Researcher: The target is a bacterial radical SAM core domain-containing protein.

Target sequence: MAGTYKVRYGPDGVHLFDRTTGTNILMDEILVPEREWSKSPRQVSIALTNLCNLNCTHCYAPKSSSELDLSTLQQWLVELDKNGCFGVGFGGGEPTLYKGFVELCEFGSRETELAITFTTHGHTLTEKLIGKLKGHVHFIRVSMDGVGGNYESIRGKKFTDLLHSLSLLQDQISYGINYVVNATTINDLDRAVAICEKFGASELLLLPEVCSGLGAGIDELSLKALHQWAKDYKGSVRLSVSEPFKAEFQVIEPCIKENDIQSYIHINANAEVKRNSFTNDCVLIGTNGVLSALEKLAI

Starting minibinder: MIELKIEQKNGEVIVEIDGKIEKKKLNSKPLSFKLNIKDLKVKIDDEPIEEDVLEKIAEKYKDNIKIEIFQASDGSLYIKIRKLK

Co-folded model of the target and the binder:
Amino acid sequence: MAGTYKVRYGPDGVHLFDRTTGTNILMDEILVPEREWSKSPRQVSIALTNLCNLNCTHCYAPKSSSELDLSTLQQWLVELDKNGCFGVGFGGGEPTLYKGFVELCEFGSRETELAITFTTHGHTLTEKLIGKLKGHVHFIRVSMDGVGGNYESIRGKKFTDLLHSLSLLQDQISYGINYVVNATTINDLDRAVAICEKFGASELLLLPEVCSGLGAGIDELSLKALHQWAKDYKGSVRLSVSEPFKAEFQVIEPCIKENDIQSYIHINANAEVKRNSFTNDCVLIGTNGVLSALEKLAI
Amino acid sequence: MIELKIEQKNGEVIVEIDGKIEKKKLNSKPLSFKLNIKDLKVKIDDEPIEEDVLEKIAEKYKDNIKIEIFQASDGSLYIKIRKLK
């Protein structure tokens, strides 16, 4: 099937995106008048539910019971899609615990041009669930903080169970590893790469621990070690790094004229828009939809 | 007619222009090529770019262009199209 490129207009010009390949074409010398800019953020994360079946020591998800309504989510996906959003990432506590999860992914893939993605601890993944998601979900991010004993200490689950989940994903749905880096997990990075290579992960996303929730943030020694490790990196798995730490790594940023809201926003399980999942400022999404709420989320 | 083929395999970006192949690991320096937009056909992972996409590019760039190919910090493949000079 030939790829269909979705078009977005913004301060960085004309941006084309293919959700199937993840490929971007950017014409950043074309000046687009602001009245023609796409109104949606380029990427949106949505916490479907606060439910999670793990008690992680550094979990960033709220421990409340809130969850979003399915028909409301579907309306938001259509709004975002029509206004130039390229993709959504479902999260929260554990998004696979959301009762309508499969139906939501199917709706997103069939009724929108959005890239449909989600983040999971991986322990709810089965052959049956993966079979239902295949063809509708374009990328999965699996959390793996540390390897072996360190993983088990942090996540409270057997590491071999995680590896089984990765084996189920291999050759079925493209996926990457989200790896929180701190003083404990920094020492497991080479083994994490070996796991990614063995089980076919497309990406290792390095997430230096942010000061929030139960976490104190990454210490200076570990951050320096991470920077040196990344500089010396020779593995085959693709590395990426979280937004707060991009400046400390020699990475290429294509959309440099977007402000933070134009690039990314978060929707929590209380139907509130936020600049990201760690900020306190929020605006309730009312009957006028996501974009109306975003206009009120001004500095 | 210049045919540009771009593939992502084994952590590398493979670019072929008229049978000349370059391979780069992701997160390396951008690959840069100077091309005439009127003679360009593009395939990414063996899929051709649609003619209406190429027409939009041709409307904006009537002359020789510079193409930069790189991996962004989030791991995604980018093809930047810029005016030559």

Modeller: Every structure and binding effect here is computed, not measured.

Researcher: What do binder edits Y61->P, S73->L, R82->N and K83->N do in the first round?

Modeller: Predicted binding is greatly reduced, and no reliable complex emerges. Originally, binder Y61 rests on target M27 and I30, S73 hydrogen-bonds to target E253, and R82 pairs with the target's acidic D28 and E29. Disturbing these together may explain the drop.

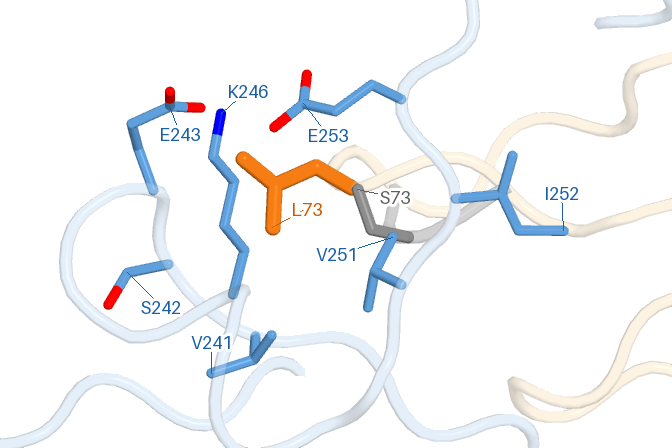
S73->L near target V241, K246 and E253, with the old side chain gray, the new one orange and target residues blue. Only one of the repeated predictions is pictured each time, with dashes for its possible hydrogen bonds; the description keeps to bonds found in a majority of the models.

Researcher: And K80->R with I81->V, from the starting design?

Modeller: Computed binding goes up, and both edits stay. Binder R80 touches target D28 but loses lysine's salt bridge and its contact with target L26. The smaller V81 leaves target I25 while keeping its backbone bond to target L26. Binder Y78 now reaches that leucine, and Q8 bonds to target T21, but these mixed changes don't clearly explain the gain.

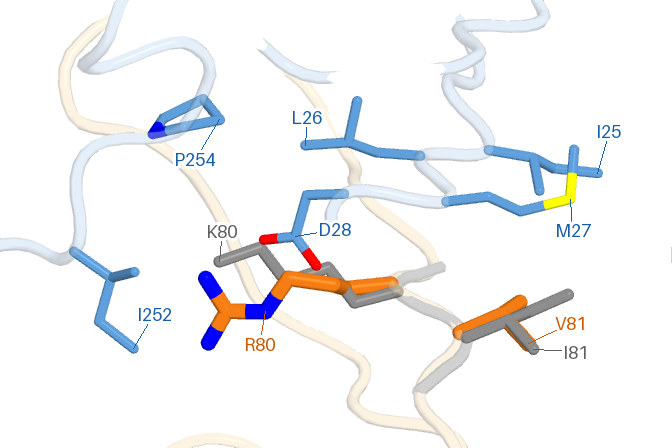
I81->V and K80->R beside target I25, L26, M27 and D28.

Researcher: What about I44->N, E50->Y, K60->W and S73->L?

Modeller: The set is predicted to be strongly deleterious. Binder N44 loses isoleucine's packing against target T21 and T23, and L73 cannot make serine's hydrogen bond to target E253. These losses may outweigh Y50's new contact with target Y5. W60, like lysine, touches target I30.

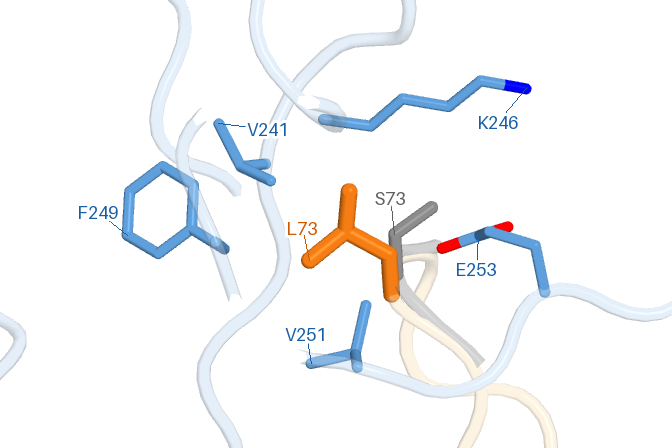
S73->L among target V241, K246, V251 and E253.

Researcher: How does K60->M with S73->N fare?

Modeller: Predicted binding is essentially unchanged, so neither is kept. Binder M60 adds contact with target M27. N73 loses the bond to target E253, but its backbone bonds to target I252 as well as V241. A small, uncharged polar residue seems tolerable here.

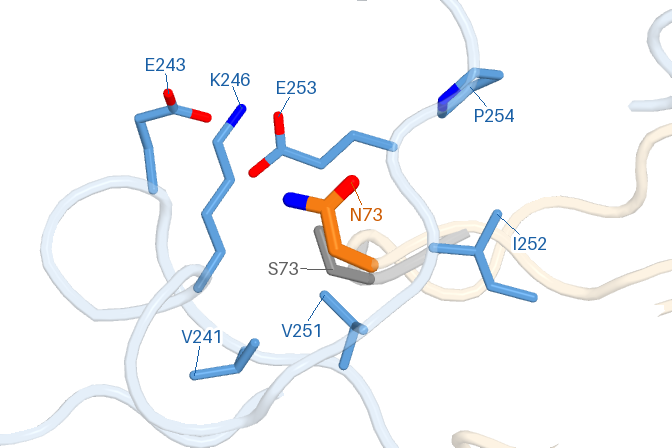
S73->N near target V241, I252 and E253.

Researcher: And L26->D, A72->S, Y78->E and I79->K in the binder?

Modeller: This is a poorer predicted binder, and it docks differently. Binder Y78's contacts with target H15, N24, L26 and P254 disappear. Position 79 abandons its backbone pairing with target N24 and L26, and the lysine pairs with target D260. Charges probably suit this strand's original, largely nonpolar site badly.

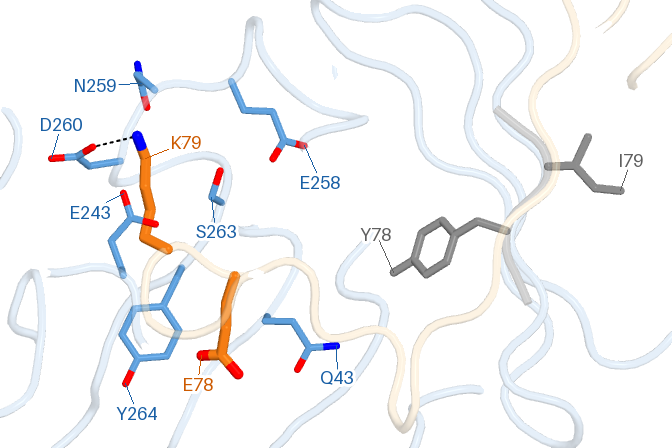
I79->K and Y78->E near target Q43, E243 and D260, with the old binder overlaid on the new pose.

Researcher: What happens with G11->W, E12->L, N27->I and V81->N?

Modeller: Computed binding falls sharply, leaving the binder's placement uncertain. Binder G11 had a backbone bond to target R238, where tryptophan may not fit, and V81 lay against target M27, a poor partner for polar asparagine. Either could contribute.

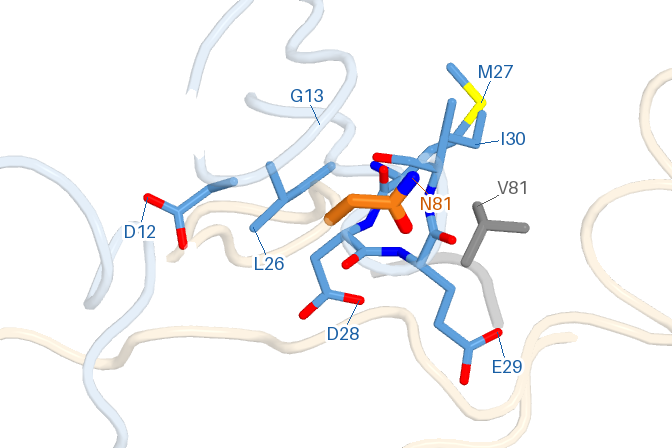
V81->N near target L26 and M27, with the variant overlaid on the earlier pose.

Researcher: What of K60->Y and I79->M?

Modeller: The pair is predicted to be beneficial and gives the best design so far. Binder K60 touched only target I30, whereas Y60 covers V14, M27 and I30, a hydrophobic patch suited to an aromatic ring. M79 keeps the backbone pairing and adds contact with target I25. Both plausibly help.

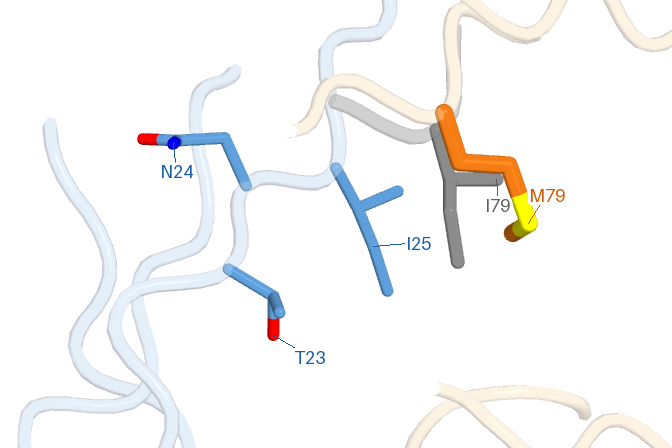
I79->M beside target T23, N24 and I25.

Researcher: And a round of N10->D, I44->V, E50->P and M79->I?

Modeller: Predicted binding is improved, and all four carry forward. Binder P50 settles against target Y5, where glutamate hardly reached the target. The restored I79 contacts target T23 and I25, so methionine isn't required. V44 loosens on target T23, and D10 only grazes target S236. Better nonpolar packing is a possible cause, though no edit is isolated.

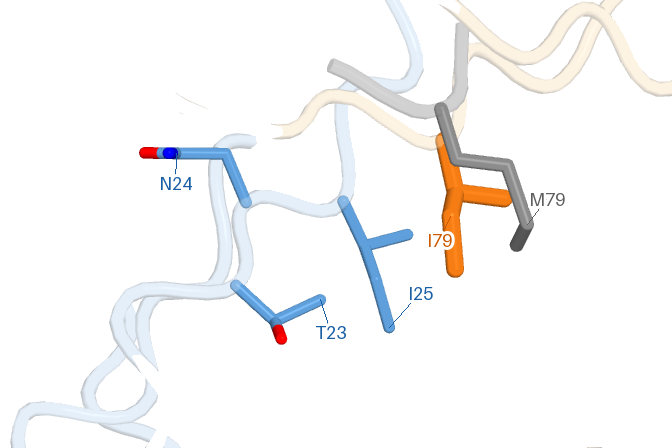
M79->I beside target T23, N24 and I25.

Researcher: How about binder L26->F, I49->R, Y61->W and Y78->E?

Modeller: That makes a far poorer predicted binder, with no dependable docking. Binder I49 had covered target Y5 and I25, Y61 touched target M27, and Y78 lay against target L26 and P254. Charges at 49 and 78 probably disrupt this packing.

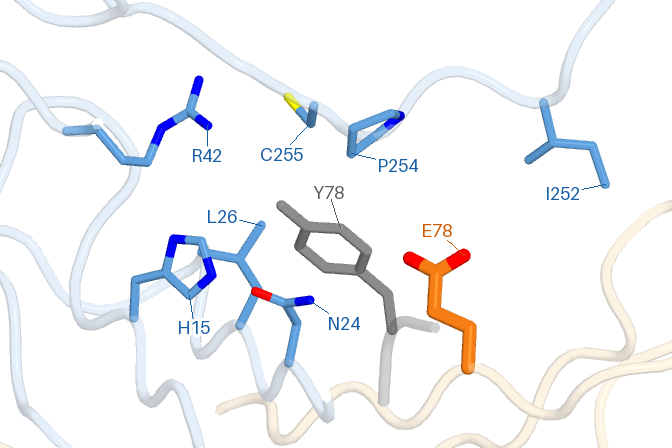
Y78->E among target H15, N24, L26 and P254.

Researcher: And Y61->E with S73->K?

Modeller: Computed binding goes down steeply, and the pose cannot be trusted. Glutamate replaces the binder ring touching target M27. Lysine replaces a serine that hydrogen-bonds to target K246 and E253, and may be too long or repelled by K246.

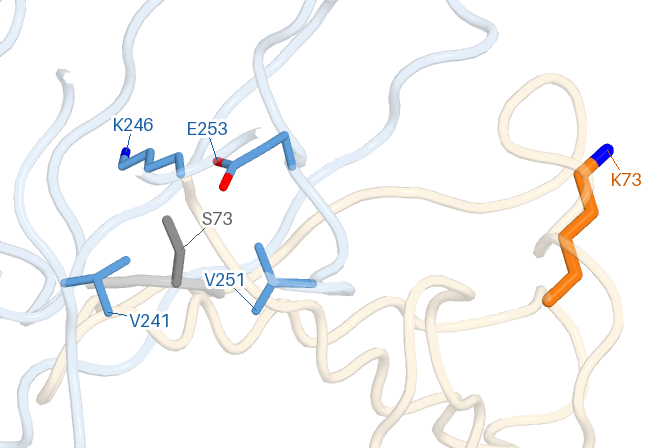
S73->K near target K246 and E253, with the variant overlaid on the earlier pose.

Researcher: What follows from P30->G, A72->N, D74->E and Y78->K?

Modeller: Predicted binding is much reduced, and the binder shifts position. Its P30 and A72 had rested on target I252 and P254, and both contacts go. K78 forms a salt bridge with target D28, apparently little compensation for tyrosine's broad packing.

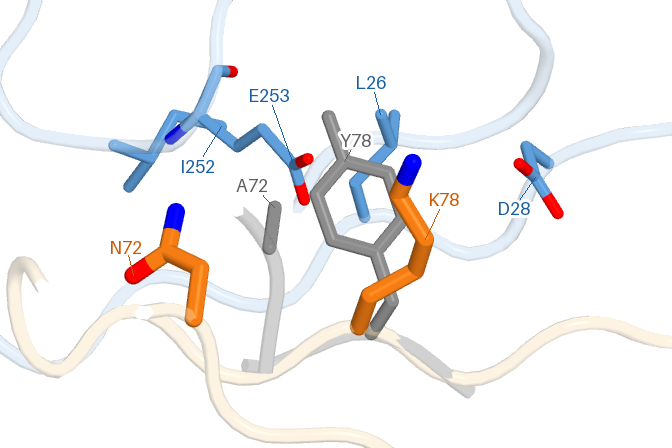
Y78->K and A72->N near target D28 and I252, with the old binder overlaid on the new pose.

Researcher: And A72->E, S73->D, L77->Y and R82->Q?

Modeller: Together they are predicted to be severely deleterious, with no credible bound arrangement. The acids at binder 72 and 73 would lie near target E253 and may repel it, while glutamine cannot keep R82's salt bridge to target D28.

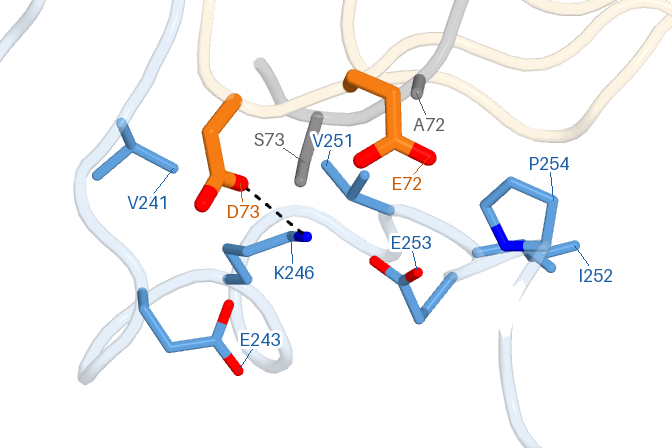
S73->D and A72->E near target K246, E253 and P254.

Researcher: What do D10->N, F70->Y, Q71->E and R82->L do?

Modeller: They are predicted to be roughly neutral and aren't adopted. Binder Y70 keeps target I252 but loses P254, and E71 still touches target R238. L82 gives up the salt bridge to target D28, but binder R80 forms one, which may compensate.

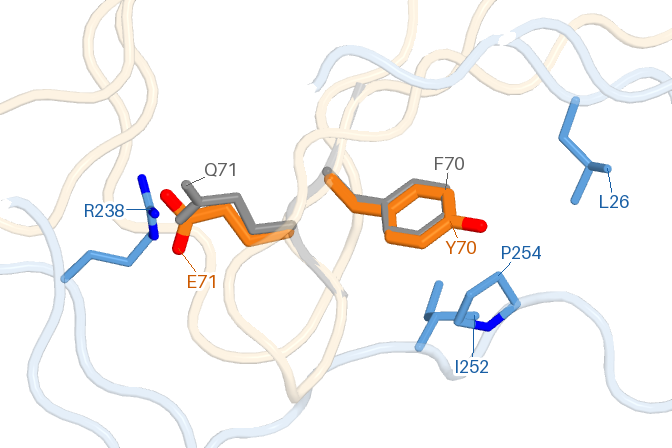
F70->Y and Q71->E near target R238, I252 and P254.

Researcher: How does Q8->F with N27->G compare?

Modeller: Computed binding goes down. Binder Q8 only brushed target R238, and N27 brushed target A230 and Q250. Neither replacement holds a lasting contact, but such faint losses explain little.

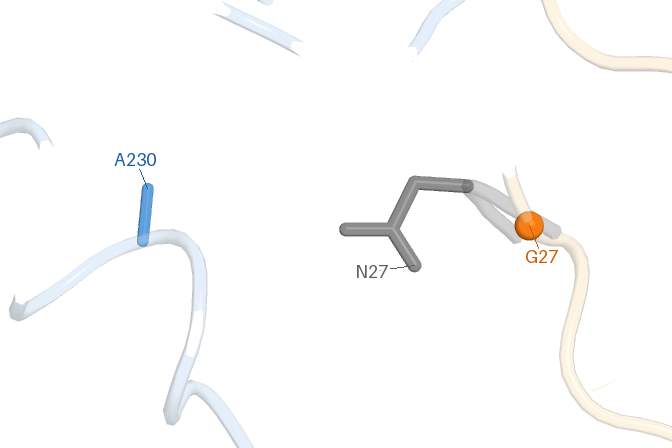
N27->G near target A230.

Researcher: And Q8->F with F33->Y?

Modeller: Predicted binding is reduced here too. Binder position 33 makes no consistent target contact with either ring. The shared Q8->F is the suspect, although the contacts offer no clear mechanism.

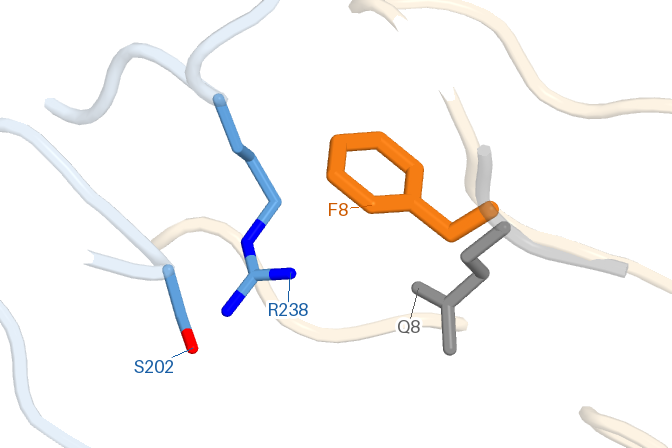
Q8->F near target S202 and R238.

Researcher: What about N27->G with K62->G?

Modeller: Computed binding stays about level, and neither is retained. Binder G27 skims target F249 and V251, while position 62 stays out of the interface. This strengthens the suspicion of Q8->F without proving it.

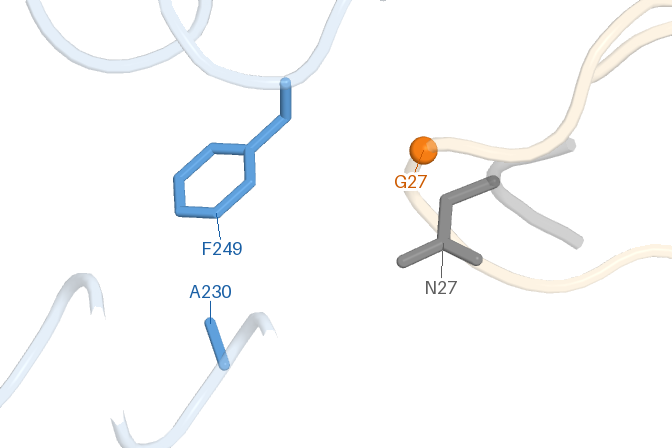
N27->G near target A230 and F249.

Researcher: Which design is best overall?

Modeller: The one carrying N10->D, I44->V, E50->P, K60->Y, K80->R and I81->V. It is a far better predicted binder than the start, with a confidently modelled interface.

Its sequence: MIELKIEQKDGEVIVEIDGKIEKKKLNSKPLSFKLNIKDLKVKVDDEPIPEDVLEKIAEYYKDNIKIEIFQASDGSLYIRVRKLK

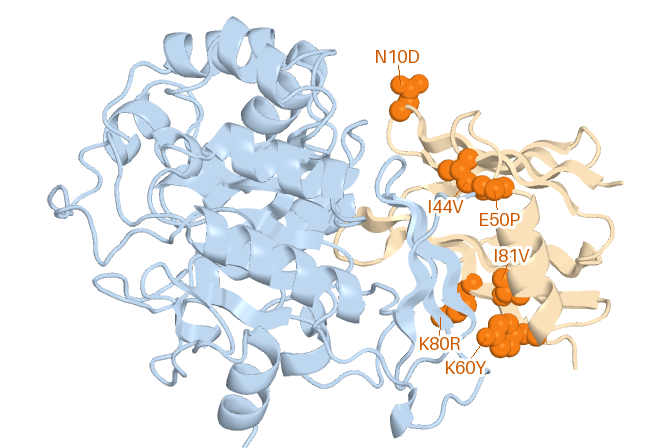
The final complex, with the target pale blue, the binder pale orange and side chains differing from the start as orange spheres.

Researcher: What does this target want from a binder?

Modeller: The predictions favor a binder strand whose backbone at 77, 79 and 81 pairs with target N24 and L26, carrying tyrosine at 78 and nonpolar side chains at 79 and 81. A positive residue at 80 or 82 can meet target D28. Alongside, they favor hydrophobic cover: binder I49, P50 and V53 over target Y5, and binder I57, Y60 and Y61 around target M27.

On the other side, binder P30, F70 and A72 cover target I252 and P254, and position 73 appears to need a small, uncharged polar residue beside target K246 and E253.

The predictions disfavor sets that put charges at binder 49, 61, 72, 73, 78 or 79, leucine at 73, asparagine at 81, or large rings at 8 or 11. Since the edits always come in groups, each single-position preference remains an inference.